# Editing a minibinder against an ArsR-type helix-turn-helix protein

The starting design is a 76-residue minibinder that lays its first helix against an HTH arsR-type domain-containing protein from Bacilli, with its second helix and a loop alongside.

Target sequence: MTIKLLNIDDEKRARIFKALSEKKRIEIVRYLMERPQANSCGEIGRTLGMDKSNVTYHLKIMNDAELIHVVREGQNKKIHLVKDMFNAAVPGFLDSL

Starting binder: SSLLSPELRELLELVAINFIDFYGITDPDNVDGYVEEVARQMKKPLPEQADFDDPAVKQEIKEIFREKIREKNAAQ

Predicted complex (target, then binder):
Amino acid sequence: MTIKLLNIDDEKRARIFKALSEKKRIEIVRYLMERPQANSCGEIGRTLGMDKSNVTYHLKIMNDAELIHVVREGQNKKIHLVKDMFNAAVPGFLDSL
Amino acid sequence: SSLLSPELRELLELVAINFIDFYGITDPDNVDGYVEEVARQMKKPLPEQADFDDPAVKQEIKEIFREKIREKNAAQ
């Protein structure tokens, strides 16, 4: 059963709200929502006008909050939203974008 | 000993891997330009985490690049 996916303690909740308190990370969430296929860090940076290090910085914060999942495919990394975490921690947020 | 917190080191390892993959970097002895660019980019998001103008911080970034390039080369 998925009850553990609904048990977000205060420390994880704090990491999630920290991750969402930045406009650039909300832009990344919107980008990933609009492109459900796998997306690379480079594609995100080019589309959003962000330096590679800045994209990496923001993605690390989101990954530490478990809001994204990074899958290594050979030399490529693909970034996916963890929609279940958003729906558990901030119901309605993804629908509002 | 290290000027990089464990959290900052982990971030810089990811940054270096992304640079290596994007630019196709294979020579661990020719990375100074990439190190300078990473230092420049990191000043804006993380000014309080390290002094990225400090040559000692740049040297640590350089060693991260060299390590990750060698690891990638050994995997091929």
């Amino acid at each position: 059963m998925t009850i553990k996916l609904l048990n977000i303690d205060d420390e994880k909740r704090a990491r999630i709200f920290k991750a969402l308190s930045e406009k650039k990370r909300i832009e990344i969430v919107r980008y990933l929502m609009e492109r459900p296929q796998a997306n690379s860090c480079g594609e995100i940076g080019r589309t959003l006008g962000m330096d590679k290090s800045n994209v990496t910085y923001h993605l690390k914060i989101m990954n530490d909050a478990e809001l994204i999942h990074v899958v290594r495919e050979g030399q490529n990394k693909k970034i996916h939203l963890v929609k279940d975490m958003f729906n558990a921690a901030v119901p309605g947020f993804l629908d509002s974008l | 000993s290290s000027l990089l917190s464990p959290e900052l080191r982990e971030l810089l390892e990811l940054v270096a891997i992304n640079f290596i993959d994007f630019y196709g970097i294979t020579d661990p002895d020719n990375v100074d330009g990439y190190v300078e660019e990473v230092a420049r980019q990191m000043k804006k998001p993380l000014p309080e985490q390290a002094d990225f103008d400090d040559p000692a911080v740049k040297q640590e970034i350089k060693e991260i690049f060299r390590e990750k390039i060698r690891e990638k080369n050994a995997a091929q």

From helix 1, Glu10, Leu11, Leu14, Val15 and Asn18 meet target Ser53, Thr56, Tyr57 and Lys60. Further along, Asp21 pairs with target Arg72, while Phe19, Phe22 and Tyr23 gather around target Lys52. Binder Gln41 and Met42 in helix 2 touch target Ser53, and loop residues Pro45 and Leu46 rest on target Tyr57.

All structures here are computed, and the effect of each edit is inferred from a prediction of the interface rather than measured. Each step edits the best design so far, called the incumbent, and is compared with it.

## 1. Leu14Val and Leu46Val

What happens when two binder leucines shorten to valine? Predicted affinity is lower. Leu14 lies against target Lys60 and Leu46 against target Tyr57. Valine may not reach as well, but the variant's placement is uncertain. Neither edit is kept.

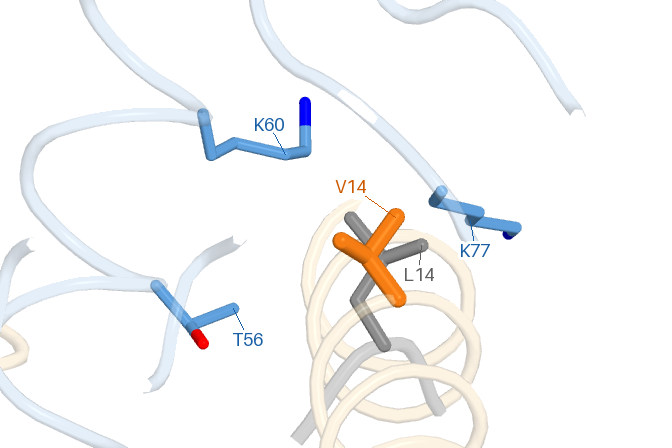
Leu14Val is shown with the old side chain gray, the new one orange, and target Thr56, Lys60 and Lys77 blue. Only one of the repeated predictions is pictured each time, with dashes for its possible hydrogen bonds; the text counts only contacts that most of the models share.

## 2. Tyr23Leu and Pro45Tyr

How do Tyr23Leu and Pro45Tyr fare together? The modelled interaction gets weaker, so the starting design stays. The edits remove a ring beside target Lys52 and a rigid proline beside target Asn54 and Tyr57. Without a reliable pose, the cause remains open.

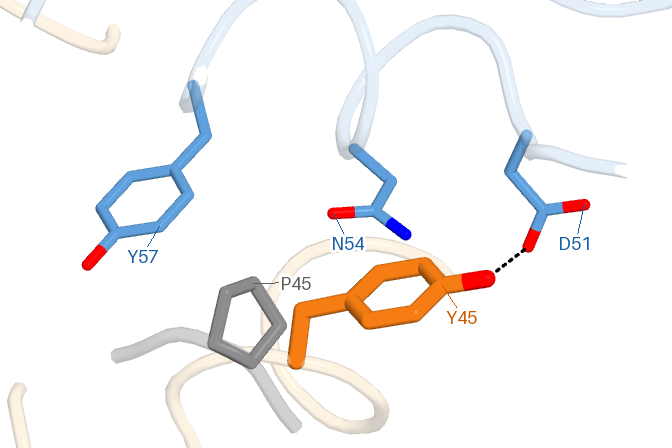
Pro45Tyr appears with target Asp51, Asn54 and Tyr57.

## 3. Phe22Trp and Lys72Leu

What do Phe22Trp and Lys72Leu do? They are expected to reduce affinity and are dropped. Phe22 leans on target Lys52, while binder Lys72, in helix 3, only grazes target Gln75. The larger ring may fit poorly, though no dependable arrangement shows this.

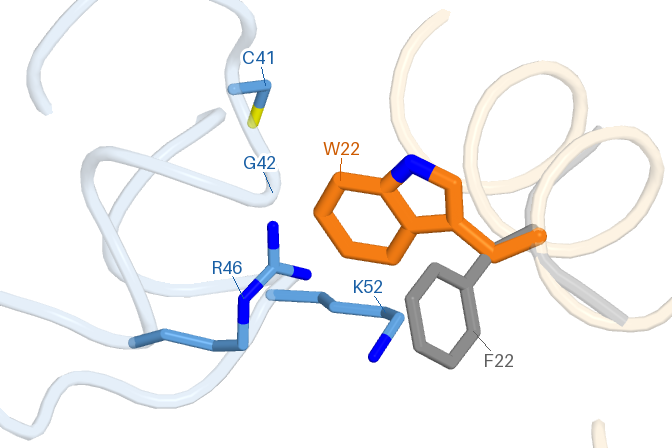
Phe22Trp is laid onto the earlier pose, with target Cys41, Gly42 and Lys52.

## 4. Leu14Tyr and Leu46Arg

Do the larger side chains of Leu14Tyr and Leu46Arg suit the target? They are predicted to be harmful, and the complex becomes uncertain. Arginine brings charge to a nonpolar contact with target Tyr57, and tyrosine adds bulk by target Lys60. Either could be responsible, and both leucines stay.

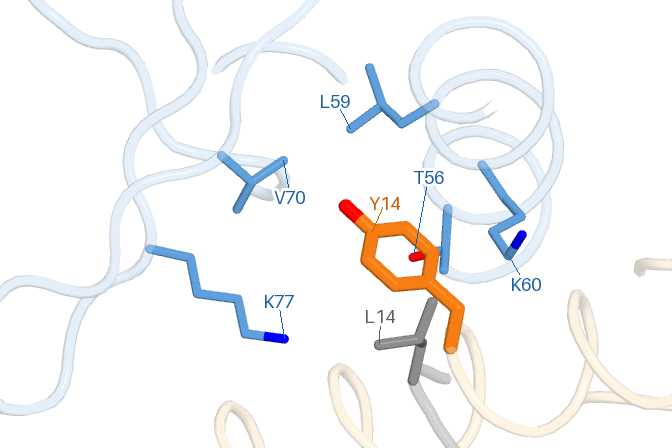
Leu14Tyr is shown with target Leu59, Lys60 and Val70.

## 5. Asn18Asp

What follows from exchanging an amide for a carboxylate with Asn18Asp? Predicted affinity increases. Asp18 keeps the hydrogen bond to target Thr56 and adds salt bridges to target Arg72 and Lys77. A negative charge in nearly the same shape appears to complement this basic patch. The edit is carried forward.

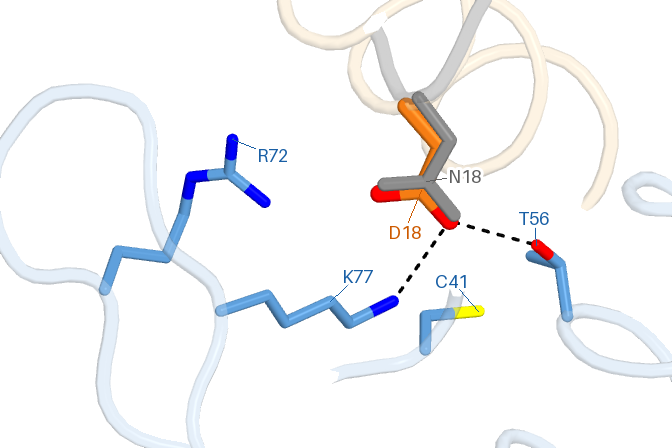
Asn18Asp appears among target Cys41, Thr56, Arg72 and Lys77.

## 6. Glu10Asp and Leu11Thr

Can helix 1 take the shorter side chains of Glu10Asp and Leu11Thr? Predicted affinity decreases. Asp10 only brushes target Lys60, losing glutamate's salt bridge. Thr11 still meets target Tyr57 but gives up leucine's contacts with target Thr56 and Lys60. Lost reach is the likely cause, and the incumbent stands.

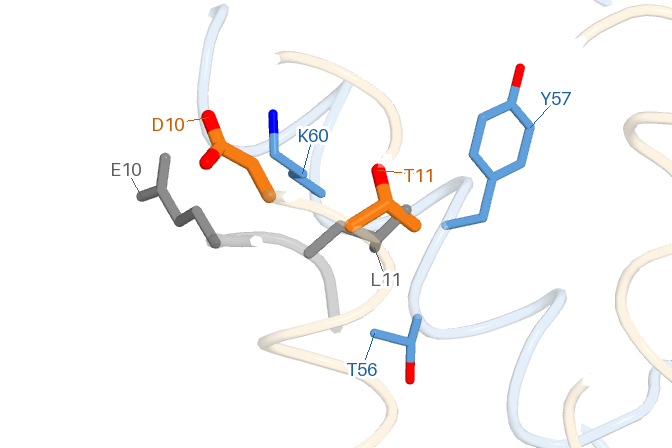
Leu11Thr and Glu10Asp are shown with target Thr56, Tyr57 and Lys60.

## 7. Phe19Ile and Arg40Pro

What is the effect of Phe19Ile with Arg40Pro? The modelled interaction gets much weaker, and both are discarded. Isoleucine removes the ring against target Lys52. Arg40 scarcely touches target Asp51, but proline could disrupt helix 2. The variant has no trustworthy pose to help separate these explanations.

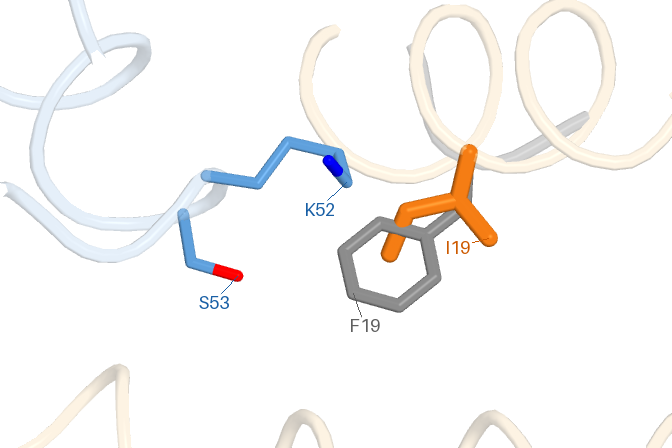
Phe19Ile is overlaid on the earlier pose beside target Lys52 and Ser53.

## 8. Leu11Phe and Phe19Ile

What if Phe19Ile comes with Leu11Phe instead? Predicted affinity is far lower, and the incumbent remains. Phenylalanine might crowd target Thr56, Tyr57 and Lys60, although the binder cannot be placed reliably. The shared Phe19Ile also falls under suspicion, but neither step isolates it.

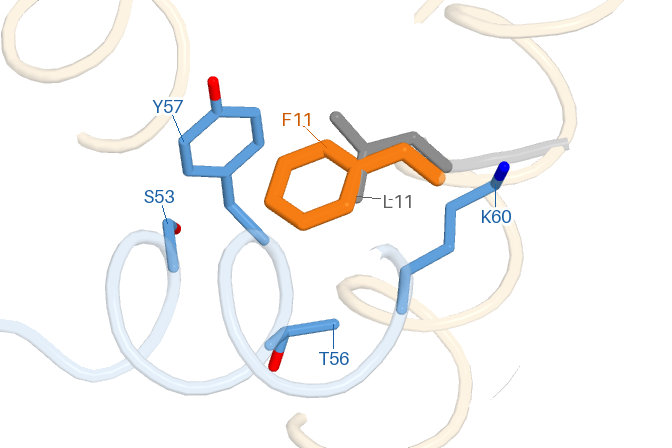
Leu11Phe is laid onto the earlier pose, with target Thr56, Tyr57 and Lys60.

## 9. Phe22Glu

How does Phe22Glu, an acid in place of a ring, perform? It is expected to enhance affinity greatly. Where phenylalanine simply rests against target Lys52, glutamate also forms a salt bridge with it and hydrogen-bonds to the backbone of target Gly42. The site apparently prefers a charged hydrogen-bond acceptor. Elsewhere, binder Lys44 pairs with target Asp51, and binder Pro47 and Lys72 settle against target Tyr57 and Gln75, respectively. Glu22 joins the incumbent.

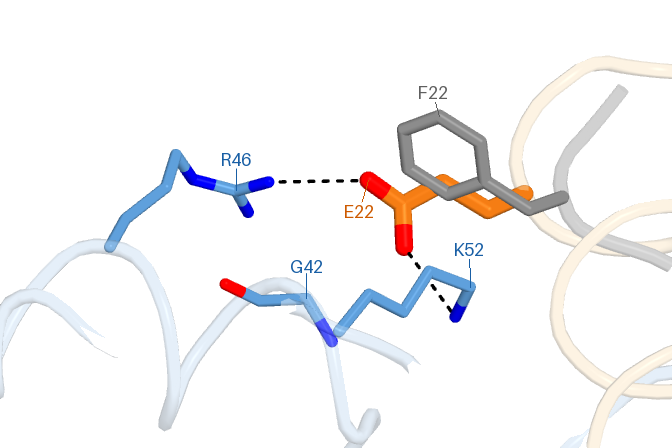
Phe22Glu appears with target Gly42, Arg46 and Lys52.

## 10. Glu22Arg

What does the charge reversal Glu22Arg do? Predicted affinity decreases sharply, so Glu22 stays. No clear pose emerges, but arginine probably repels target Lys52 and cannot replace glutamate as an acceptor for the target's Gly42 backbone.

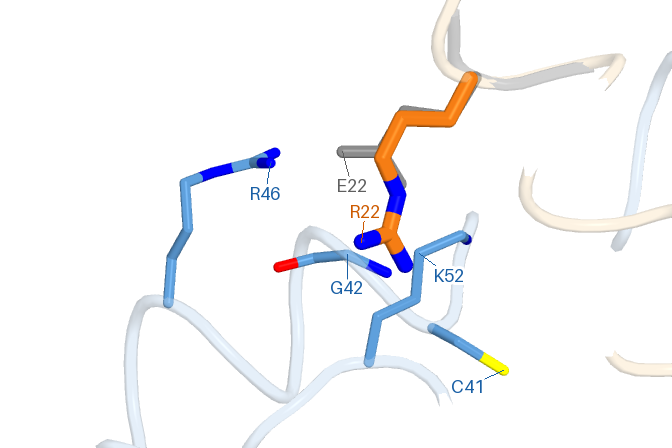
Glu22Arg is overlaid on the earlier pose near target Gly42, Arg46 and Lys52.

## 11. Val15Lys

How does the binder respond to Val15Lys? The edit is predicted to be very harmful and is dropped. Valine nestles against target Ser53 and Thr56. A long, positive side chain plausibly fits badly in the middle of this basic surface, though the resulting geometry is uncertain.

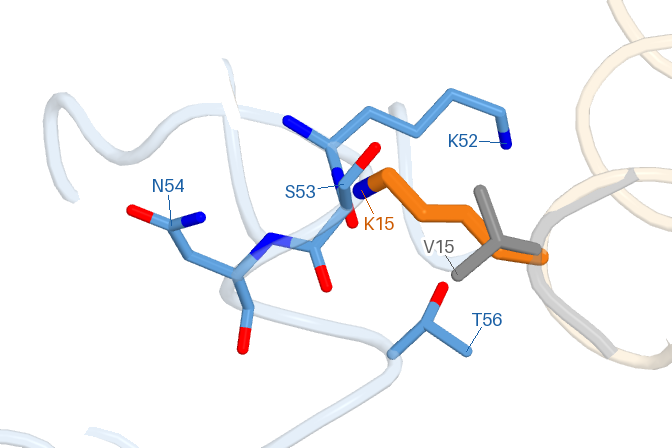
Val15Lys is laid onto the earlier pose, with target Lys52, Ser53 and Thr56.

## 12. Leu11Gln

Can a polar side chain of similar size serve, as in Leu11Gln? The modelled interaction gets far weaker, with no settled pose. Leucine spans target Thr56, Tyr57 and Lys60, and this lone edit suggests that its hydrophobic character matters there. Leu11 is retained.

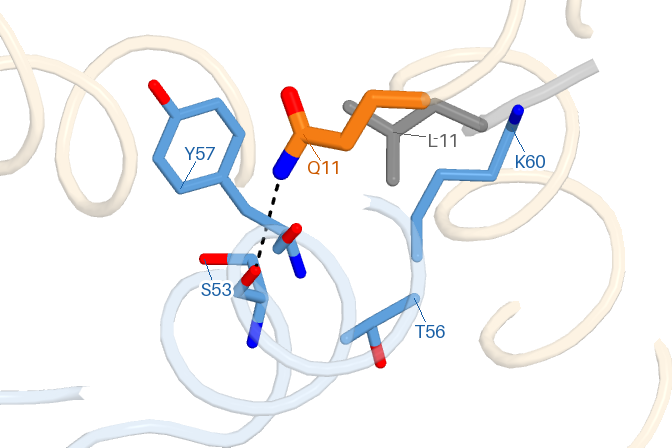
Leu11Gln is shown with target Thr56, Tyr57 and Lys60.

## 13. Phe19Tyr and Glu22Phe

What comes of Phe19Tyr with Glu22Phe? Predicted affinity is much lower, and neither is kept. Restoring Phe22 removes the carboxylate that engages target Gly42 and Lys52, which step 9 suggests could explain the drop. With the pose unreliable, the role of tyrosine's added hydroxyl is unknown.

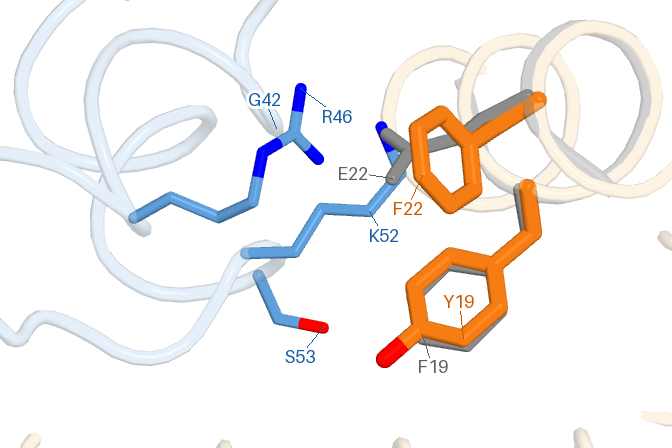
Glu22Phe and Phe19Tyr are overlaid on the earlier pose by target Gly42, Lys52 and Ser53.

## 14. Glu10Gln and Gln41His

How do the polar exchanges Glu10Gln and Gln41His fare? They are expected to reduce affinity greatly, leaving the incumbent in place. Gln10 lacks the charge that pairs with target Lys60. Histidine may miss Gln41's hydrogen bonds to the side chain and backbone of target Ser53, but the complex is too uncertain to tell.

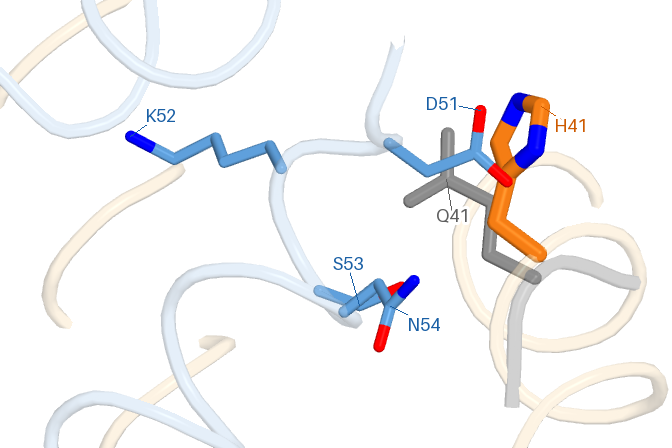
Gln41His appears with target Asp51, Ser53 and Asn54.

## 15. Pro45Gly and Ile69Val

What changes with Pro45Gly in the loop and Ile69Val in helix 3? Predicted affinity is about the same. Neither position now touches the target steadily, with either side chain. Binder Pro47 and Lys72 lose their contacts with target Tyr57 and Gln75, suggesting that these contribute little. The incumbent is kept.

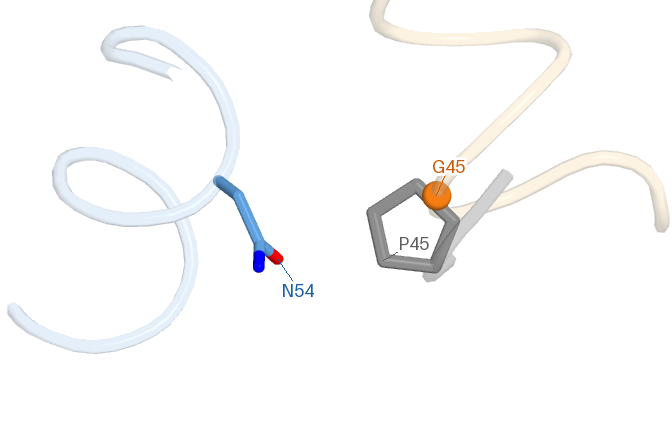
Pro45Gly is shown with target Asn54.

## 16. Tyr23Asp and Glu48Lys

What results from Tyr23Asp with Glu48Lys? The modelled interaction gets stronger. Tyr23 has no consistent target contact in the incumbent, whereas Asp23 forms a salt bridge with target Lys52. Binder Glu22 keeps its own bridge to that lysine but no longer lies snugly against it. Loop position 48 makes no steady contact either way, so Asp23 is the likelier contributor, though it is not tested alone. Both edits carry forward.

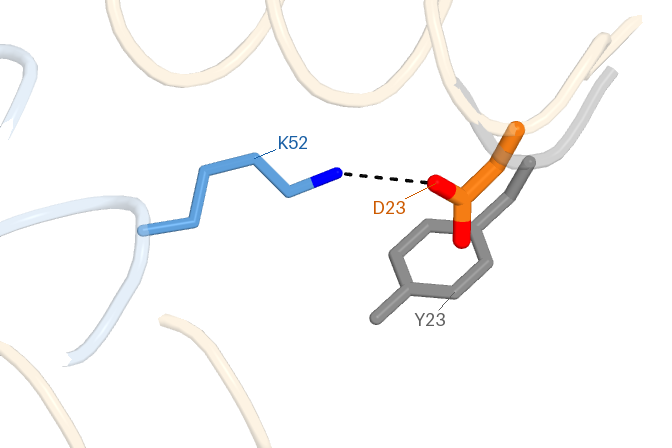
Tyr23Asp appears with target Lys52.

## 17. Asp18Lys

What does reversing the charge with Asp18Lys do? Predicted affinity decreases steeply, and Asp18 stays. Aspartate bonds to target Thr56, Arg72 and Lys77. Lysine would presumably be repelled by the basic pair, consistent with the lack of a well-defined pose.

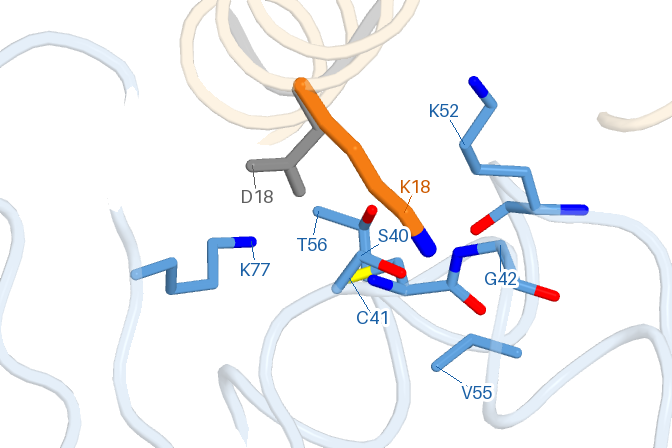
Asp18Lys is laid onto the earlier pose, with target Cys41, Thr56 and Lys77.

## 18. Glu22Arg

With Asp23 present, how does Glu22Arg fare? It is again predicted to be very harmful and is discarded. Glu22 now fits against target Ser40 and Cys41, hydrogen-bonds to the target backbone at Cys41 and Gly42, and pairs with target Lys52. The variant cannot be positioned dependably, and a neighbouring acid apparently does not compensate.

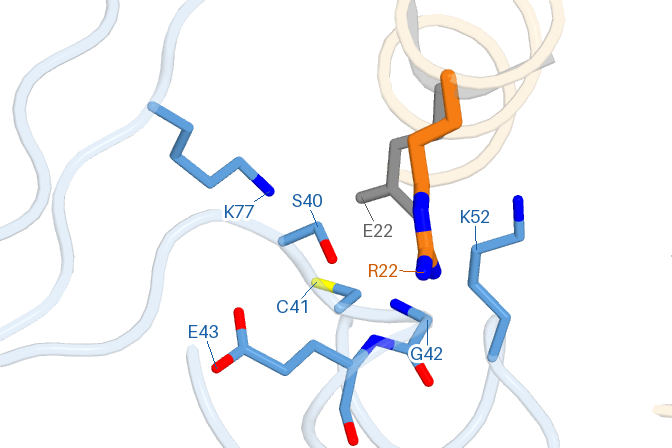
Glu22Arg is overlaid on the earlier pose among target Ser40, Cys41, Gly42 and Lys52.

## 19. Val15Ile and Phe19Trp

What happens when Val15Ile and Phe19Trp enlarge two hydrophobic side chains? Predicted affinity is higher, and both are kept. Ile15 retains valine's contacts with target Ser53 and Thr56. Trp19 still lies against target Lys52 and adds a hydrogen bond to target Ser53, which phenylalanine's ring cannot donate. Binder Leu14 gains contact with target Arg72, while binder Met42 leaves target Ser53. Binder Glu22 gains a hydrogen bond to target Ser40 but loses its salt bridge to target Lys52. Fuller packing and the new bonding may both help, and neither edit can take sole credit.

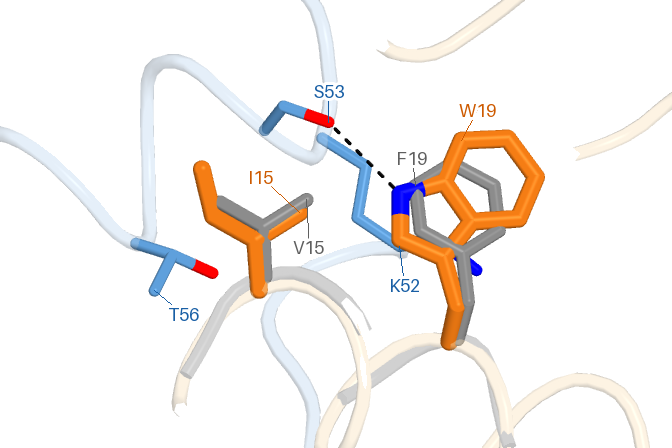
Val15Ile and Phe19Trp are shown with target Lys52, Ser53 and Thr56.

## What this target wants from a binder

The best design comes from step 19 and carries Val15Ile, Asn18Asp, Phe19Trp, Phe22Glu, Tyr23Asp and Glu48Lys. Its predicted affinity is far higher than the starting design's, and its interface is modelled with confidence.

Final binder: SSLLSPELRELLELIAIDWIDEDGITDPDNVDGYVEEVARQMKKPLPKQADFDDPAVKQEIKEIFREKIREKNAAQ

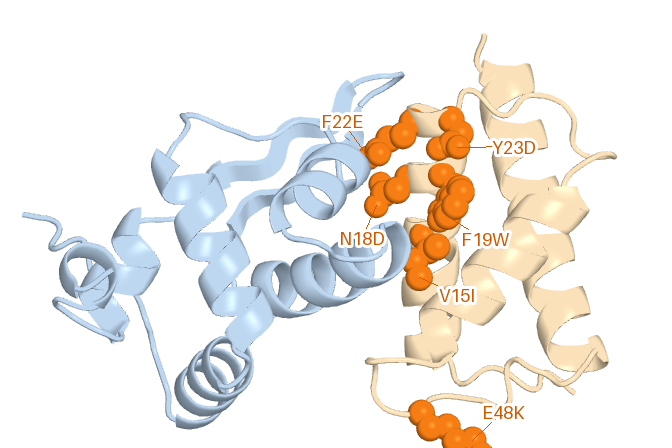
The final complex shows the target in pale blue and the binder in pale orange, with side chains that differ from the start as orange spheres.

The predictions favor acids on helix 1 facing the target's basic residues and exposed backbone. The evidence is clearest for Asp18, which engages target Thr56, Arg72 and Lys77, and for Glu22, which meets target Ser40 through Gly42 and finally pairs with target Lys77. Binder Asp23 and Glu10 pair with target Lys52 and Lys60, respectively, though their support comes from combined edits.

Among these charges, the predictions favor hydrophobic side chains: leucine at binder positions 11 and 14, and isoleucine at 15 together with tryptophan at 19. Beyond helix 1, Gln41 hydrogen-bonds to target Ser53, Arg40 pairs with target Asp51, and Leu46 and Pro47 cover target Tyr57.

They most clearly disfavor positive charge at binder positions 15, 18 and 22, and polar glutamine at 11. Combined edits also argue for caution about shortening Glu10, removing the ring at 19, replacing Gln41 or putting proline into helix 2.